The target is a domain from isoform 4 of NLR family CARD domain-containing protein 4 (NLRC4), an innate immune protein, from Boreoeutheria. The site is a mostly helical surface where hydrophobic and charged side chains lie close together.

Target sequence: MNFIKDNSRALIQRMGMTVIKQITDDLFVWNVLNREEVNIICCEKVEQDAARGIIHMILKKGSESCNLFLKSLKEWNYPLFQDLNGQSLLTA

Starting minibinder, 91 residues: SMEEYMRRFIREVIRLSRELREIKRALRRTGDPEATLTTRFMGMTYTLTLEQVEVRRRIVARKTEMYRRQGHLTEEEARELLRHLERVARA

Backbone model:
Amino acid sequence: MNFIKDNSRALIQRMGMTVIKQITDDLFVWNVLNREEVNIICCEKVEQDAARGIIHMILKKGSESCNLFLKSLKEWNYPLFQDLNGQSLLTA
Amino acid sequence: SMEEYMRRFIREVIRLSRELREIKRALRRTGDPEATLTTRFMGMTYTLTLEQVEVRRRIVARKTEMYRRQGHLTEEEARELLRHLERVARA
């Protein structure tokens, strides 16, 4: 949960639409997101809006949902996760 | 090892593809879009509606392509797995 809160701006700017769609599919089959929530994310034309939407949704759903988001992020964009995690360690 | 993992992945994709076709047919017979059936893949359990069967298929197809690009699957292996997954889409 704290990783996502601390890095939300960077995640919004850097995830990319392809990764966002892949994460959305994972969260859907894991029953973290329902069909309506998936539709909201997939209707966004601007990738930053889609990323903001998915991040705000998972933060509201609690720590287990956030852990599943991180699991999916690591699978589909591990370099981004590594970069942000390394920045966190250096700035903490 | 990575070799053992990839052999398991290949077996699991083929098995999953067969099971997803059966699940797809069974869920259609219910007429209930909220009905679910359960399957397993690589040690994880998935409880899926009819719509989610297609999403699961798409995810596995993307993983197959990723492993091909990374050199963990040959072109022939990837084409075979994608053929199995496409049969789910057409079922």

The binder initially meets the site with its second helix and second strand, which cover the target's Phe28, Val29, Trp30 and Trp76 and pair charges with its Asp25, Arg35 and Glu75. All structures and binding changes here are computed by a model, not measured. Each round alters the parent sequence, meaning the best design so far.

## Round 1: Y67R

What does arginine do in place of Tyr67, on the binder's second helix?

Prediction: A large gain. The tyrosine has no lasting contact, whereas Arg67 forms a salt bridge with the target's Glu75, the likely source of the improvement. A backbone hydrogen bond also appears between binder Thr47 and target Asn31. Y67R joins the parent sequence.

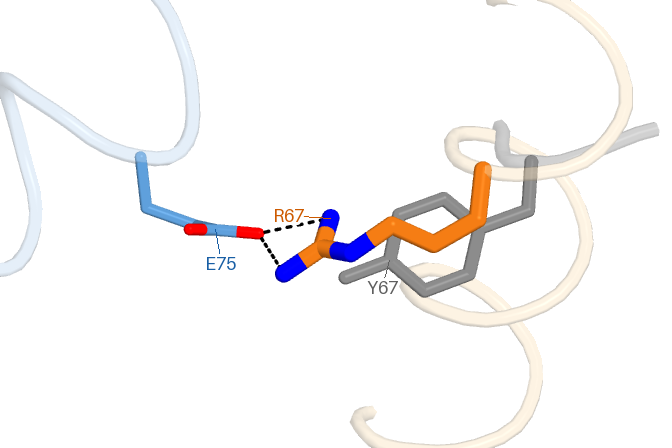
Y67R beside the target's Glu75, with the old side chain in gray, the new in orange and target residues in blue. Throughout, dashed lines are the polar contacts of just the one model drawn; only those that persist from model to model count as bonds in the text.

## Round 2: Y46L

How does leucine compare with Tyr46, on the binder's second strand?

Prediction: The variant is expected to be a much weaker binder and is dropped. Tyr46 lies against the target's Val29 and Trp30 and hydrogen-bonds to Trp30. Leucine, shorter and without a hydroxyl, only grazes Trp30, so hydrophobicity alone seems insufficient.

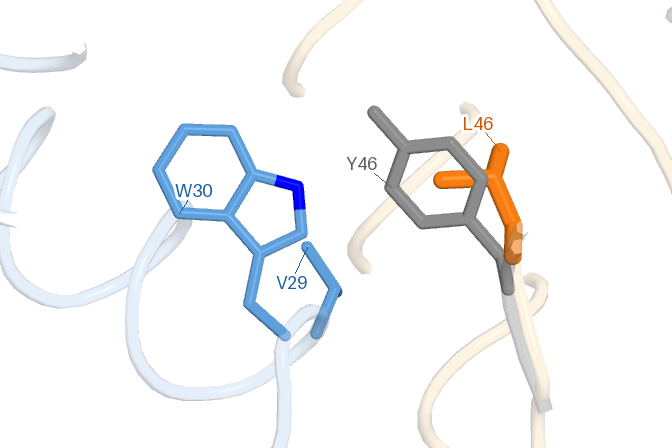
Y46L with the target's Val29 and Trp30.

## Round 3: K63Q

What happens when Lys63, on the binder's second helix, becomes glutamine?

Prediction: A gain, and K63Q is carried forward. The salt bridge to the target's Glu75 becomes a hydrogen bond, while packing against Trp76 persists. A neutral polar group evidently can serve here, though the contacts do not explain its advantage.

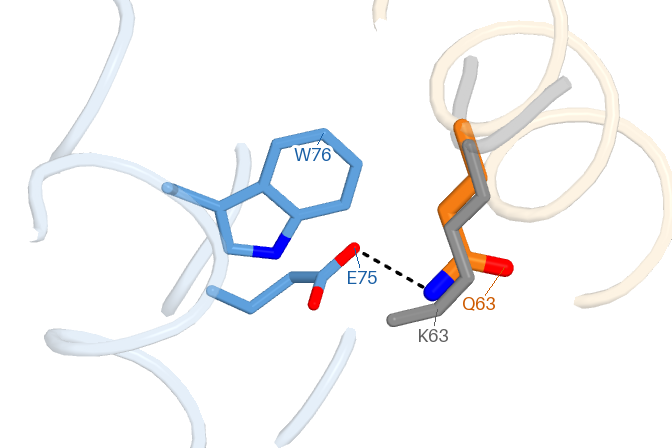
K63Q with the target's Glu75 and Trp76.

## Round 4: R62E

What follows from reversing the charge of the binder's neighboring Arg62?

Prediction: A large loss, so Arg62 stays. Arginine rests against the target's Trp76, and the variant cannot be placed reliably on the target. In this parent sequence, extra negative charge may be poorly tolerated near the site's acidic residues.

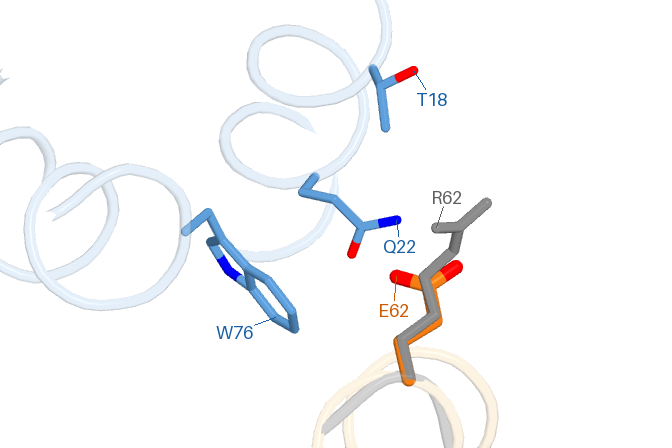
R62E, overlaid on the parent's pose, with the target's Thr18, Gln22 and Trp76.

## Round 5: Y5E

How does glutamate fare in place of Tyr5, on the binder's first helix?

Prediction: Essentially no change, and the parent sequence stands. Neither side chain keeps contact with the target, which probably explains why such different chemistry matters so little.

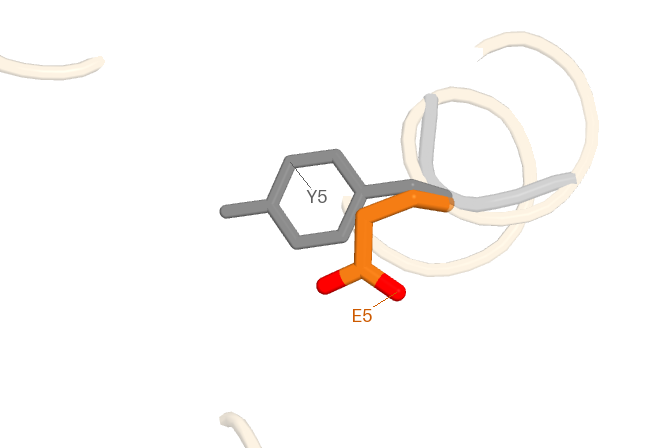
Y5E, with no target residue near enough to draw.

## Round 6: I59K

What does lysine do at Ile59, midway along the binder's second helix?

Prediction: This is expected to be a far weaker binder, and Ile59 remains. Isoleucine fits against the target's Asp25 and Val29; with lysine, no dependable pose emerges. Despite the nearby acid, the spot appears to need nonpolar packing.

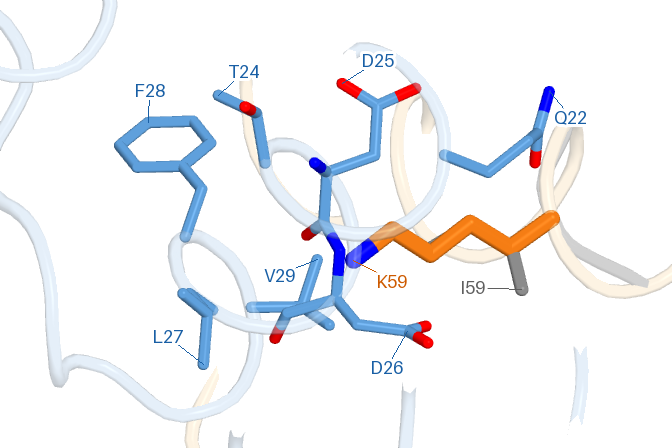
I59K, overlaid on the parent's pose, with the target's Gln22 and Thr24 through Val29.

## Round 7: Q52Y

What if Gln52, on the same binder helix, becomes tyrosine?

Prediction: A large loss, and the substitution is discarded. Gln52 hydrogen-bonds to the target's Asn31 and the backbone of Phe28, while touching Phe28 and Val29. The variant's placement is uncertain, plausibly because a bulky ring cannot reproduce the amide's bonds.

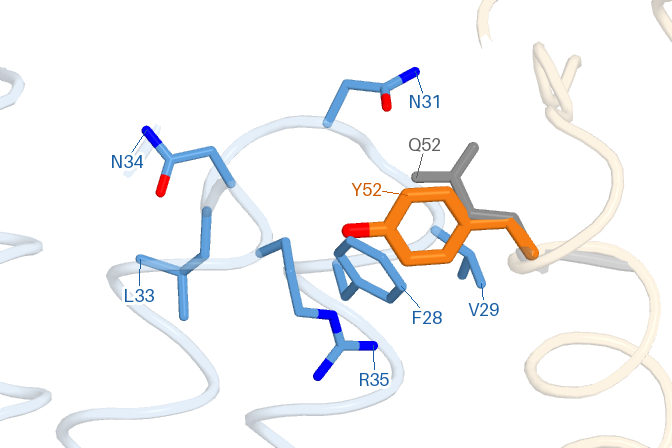
Q52Y, overlaid on the parent's pose, with the target's Phe28, Val29, Asn31, Leu33, Asn34 and Arg35.

## Round 8: M66Y

How does tyrosine compare with Met66, on the binder's second helix?

Prediction: The loss is large, so methionine stays. Met66 nestles against the target's Glu75 and Trp76, whereas tyrosine just brushes Glu75. A flexible chain probably follows this surface better than a rigid ring.

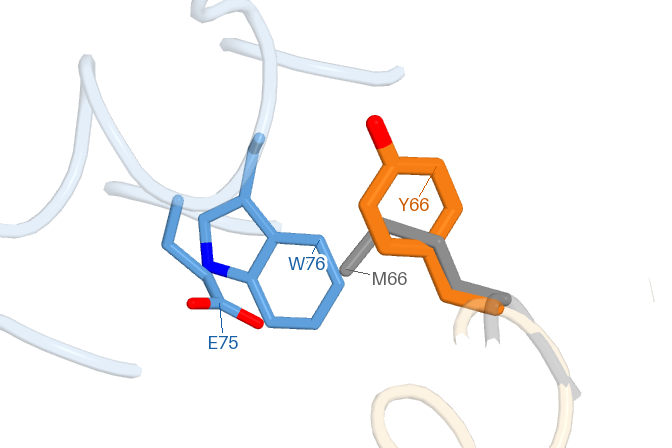
M66Y with the target's Glu75 and Trp76.

## Round 9: V55T

What comes of exchanging Val55, on the binder's second helix, for similarly shaped threonine?

Prediction: A much weaker binder is expected, and valine is retained. Val55 sits against the target's Asp25, Phe28 and Val29. Threonine trades a methyl for a hydroxyl and leaves the complex without a convincing pose, suggesting that this spot resists polar groups.

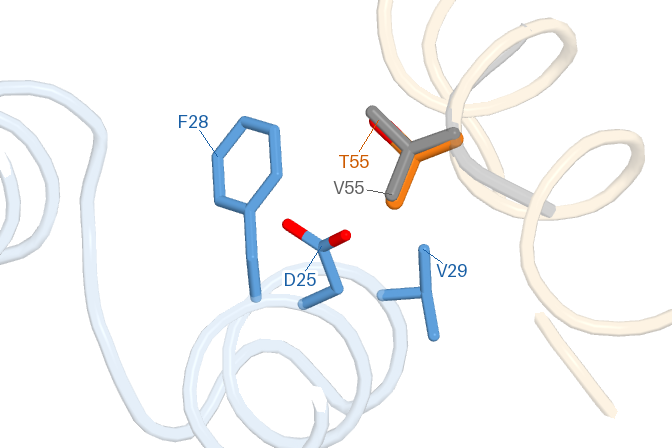
V55T, overlaid on the parent's pose, with the target's Asp25, Phe28 and Val29.

## Round 10: R62F

What does phenylalanine do in place of the binder's Arg62?

Prediction: A large loss, leaving the parent sequence unchanged. A ring could in principle replace arginine against the target's Trp76, but the model finds no trustworthy arrangement. Being near a tryptophan does not guarantee useful stacking.

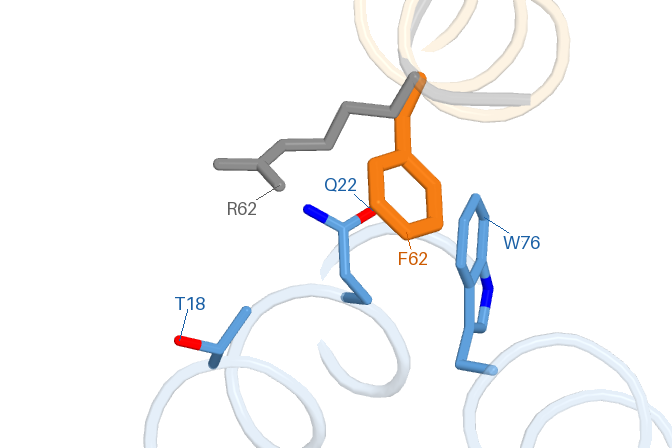
R62F, overlaid on the parent's pose, with the target's Thr18, Gln22 and Trp76.

## Round 11: Q63F

And phenylalanine in place of the binder's Gln63?

Prediction: The variant is expected to be a far weaker binder and is set aside. Its pose is unresolved. Glutamine, like lysine before it, both touches the target's Trp76 and offers Glu75 a polar partner, a second job that phenylalanine cannot do.

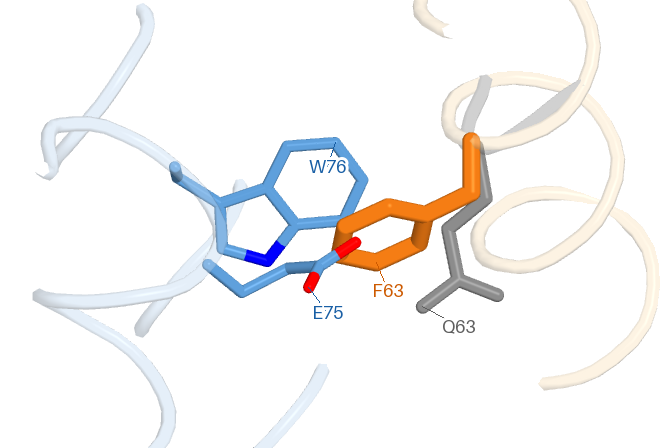
Q63F, overlaid on the parent's pose, with the target's Glu75 and Trp76.

## Round 12: Y46W, Q52M and R58K

What happens with tryptophan at 46 on the binder's strand, plus methionine at 52 and lysine at 58 on its second helix?

Prediction: A large loss, with no reliable pose, and none is kept. The substitutions remove Tyr46's hydroxyl and Gln52's amide from residues that hydrogen-bond to the target, while Arg58 only skims target Asp25 in this parent. The first two are plausible causes, but the effects cannot be separated.

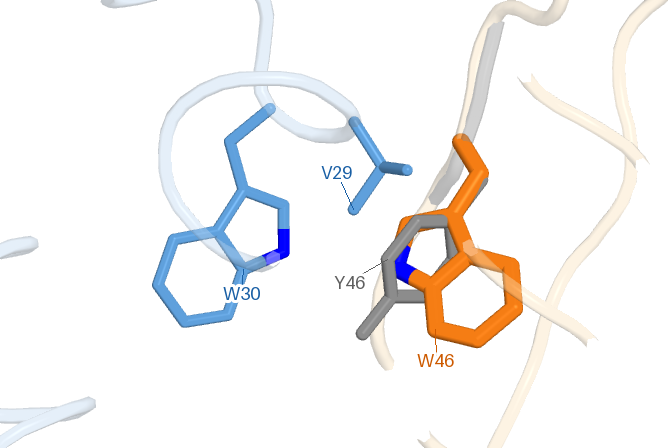
Y46W, overlaid on the parent's pose, with the target's Val29 and Trp30.

## Round 13: V55R

How does arginine fare at the binder's Val55?

Prediction: The predicted loss is large, and Val55 stays. Arginine might seem a partner for the target's Asp25, yet no credible complex results. As with threonine, polarity probably disrupts the snug fit against Phe28 and Val29, here with added bulk.

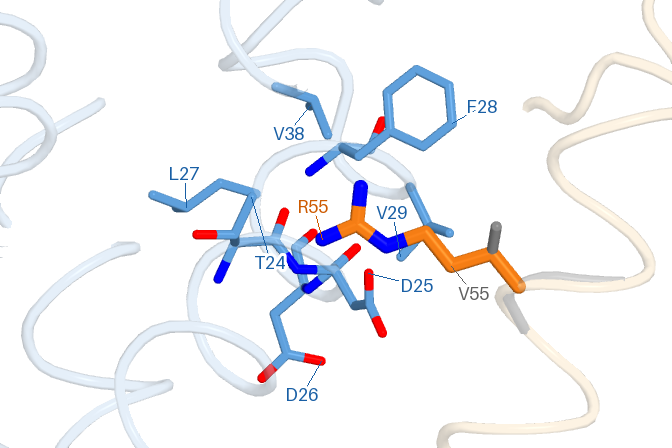
V55R, overlaid on the parent's pose, with the target's Thr24 through Val29 and Val38.

## Round 14: R56L, R62E and Q63K

What follows from combining leucine at 56, glutamate at 62 and lysine at 63 on the binder's second helix?

Prediction: The variant is expected to be a stronger binder, and all three enter the parent sequence. Leu56, like the arginine it replaces, hardly touches the target's Val29. Glu62 maintains packing against Trp76, and Lys63 regains its salt bridge to Glu75 while still touching Trp76.

Alone, R62E gives a large predicted loss, so context matters. Lys63 may offset the new negative charge, but no single substitution can be credited.

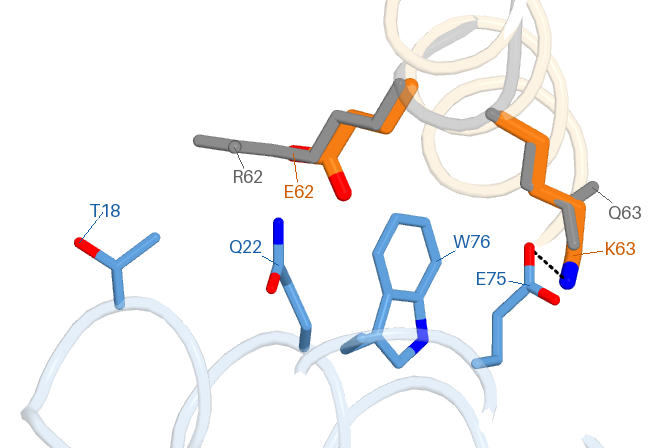
Q63K and R62E with the target's Thr18, Gln22, Glu75 and Trp76.

## Round 15: E51Q, V55E and K63E

What about glutamine at 51 with glutamates at 55 and 63, on the same binder helix?

Prediction: A large loss, and the set is rejected. The variant has no well-defined pose. It removes the charges that pair binder Glu51 with target Arg35 and binder Lys63 with target Glu75, and puts an acid in Val55's nonpolar spot. Any of these could contribute.

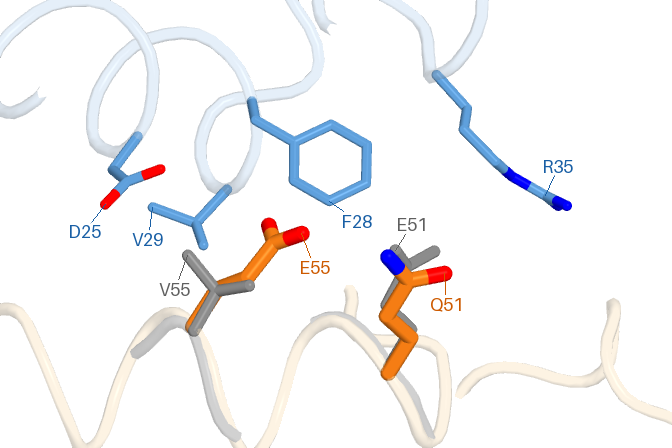
V55E and E51Q, overlaid on the parent's pose, with the target's Asp25, Phe28, Val29 and Arg35.

## Round 16: Y46L, R58W and R67W

What results from leucine at 46 on the binder's strand and tryptophans at 58 and 67 on its second helix?

Prediction: A much weaker binder is expected, so the parent sequence holds. Leu46 touches the target's Val29 but loses Trp30. The salt bridges from Arg58 to target Asp25 and Arg67 to target Glu75 vanish, and neither tryptophan finds a steady partner. Binder Leu56 gains packing on Val29 as Ile59 loses it. Y46L is costly alone, so the tryptophans' share is unknown.

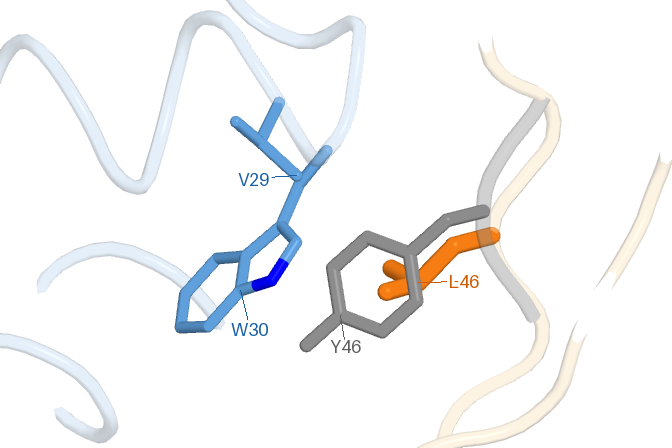
Y46L with the target's Val29 and Trp30.

## The resulting design

The best design comes from round 14. It differs from the start by R56L, R62E and Y67R, with position 63 back to lysine. Its interface is modelled with confidence, and it is expected to be a much stronger binder than the starting design.

Final sequence: SMEEYMRRFIREVIRLSRELREIKRALRRTGDPEATLTTRFMGMTYTLTLEQVEVLRRIVAEKTEMRRRQGHLTEEEARELLRHLERVARA

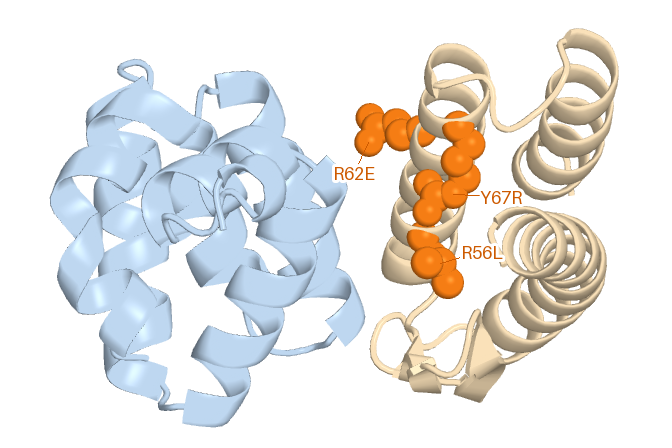
The final complex, with the target in pale blue, the binder in pale orange and side chains that differ from the start as orange spheres.

## What this target wants

The predictions favor compact nonpolar side chains at binder positions 55 and 59, over the target's Asp25 and Val29, with Val55 also covering Phe28. Beside them, they favor Tyr46 for packing and hydrogen bonding to Trp30, and Gln52 for its bonds to Asn31 and the Phe28 backbone.

At the target's Glu75 and Trp76, they favor arginine at binder position 67, flexible methionine at 66, and lysine or glutamine at 63. Position 62 takes arginine, or glutamate in the company of Leu56 and Lys63. Binder Glu51 and Arg58 add salt bridges to target Arg35 and Asp25, though neither is tested alone.

The predictions argue against polar or charged groups at 55 and 59, leucine at 46, and the aromatic rings tried at 52, 62, 63 and 66.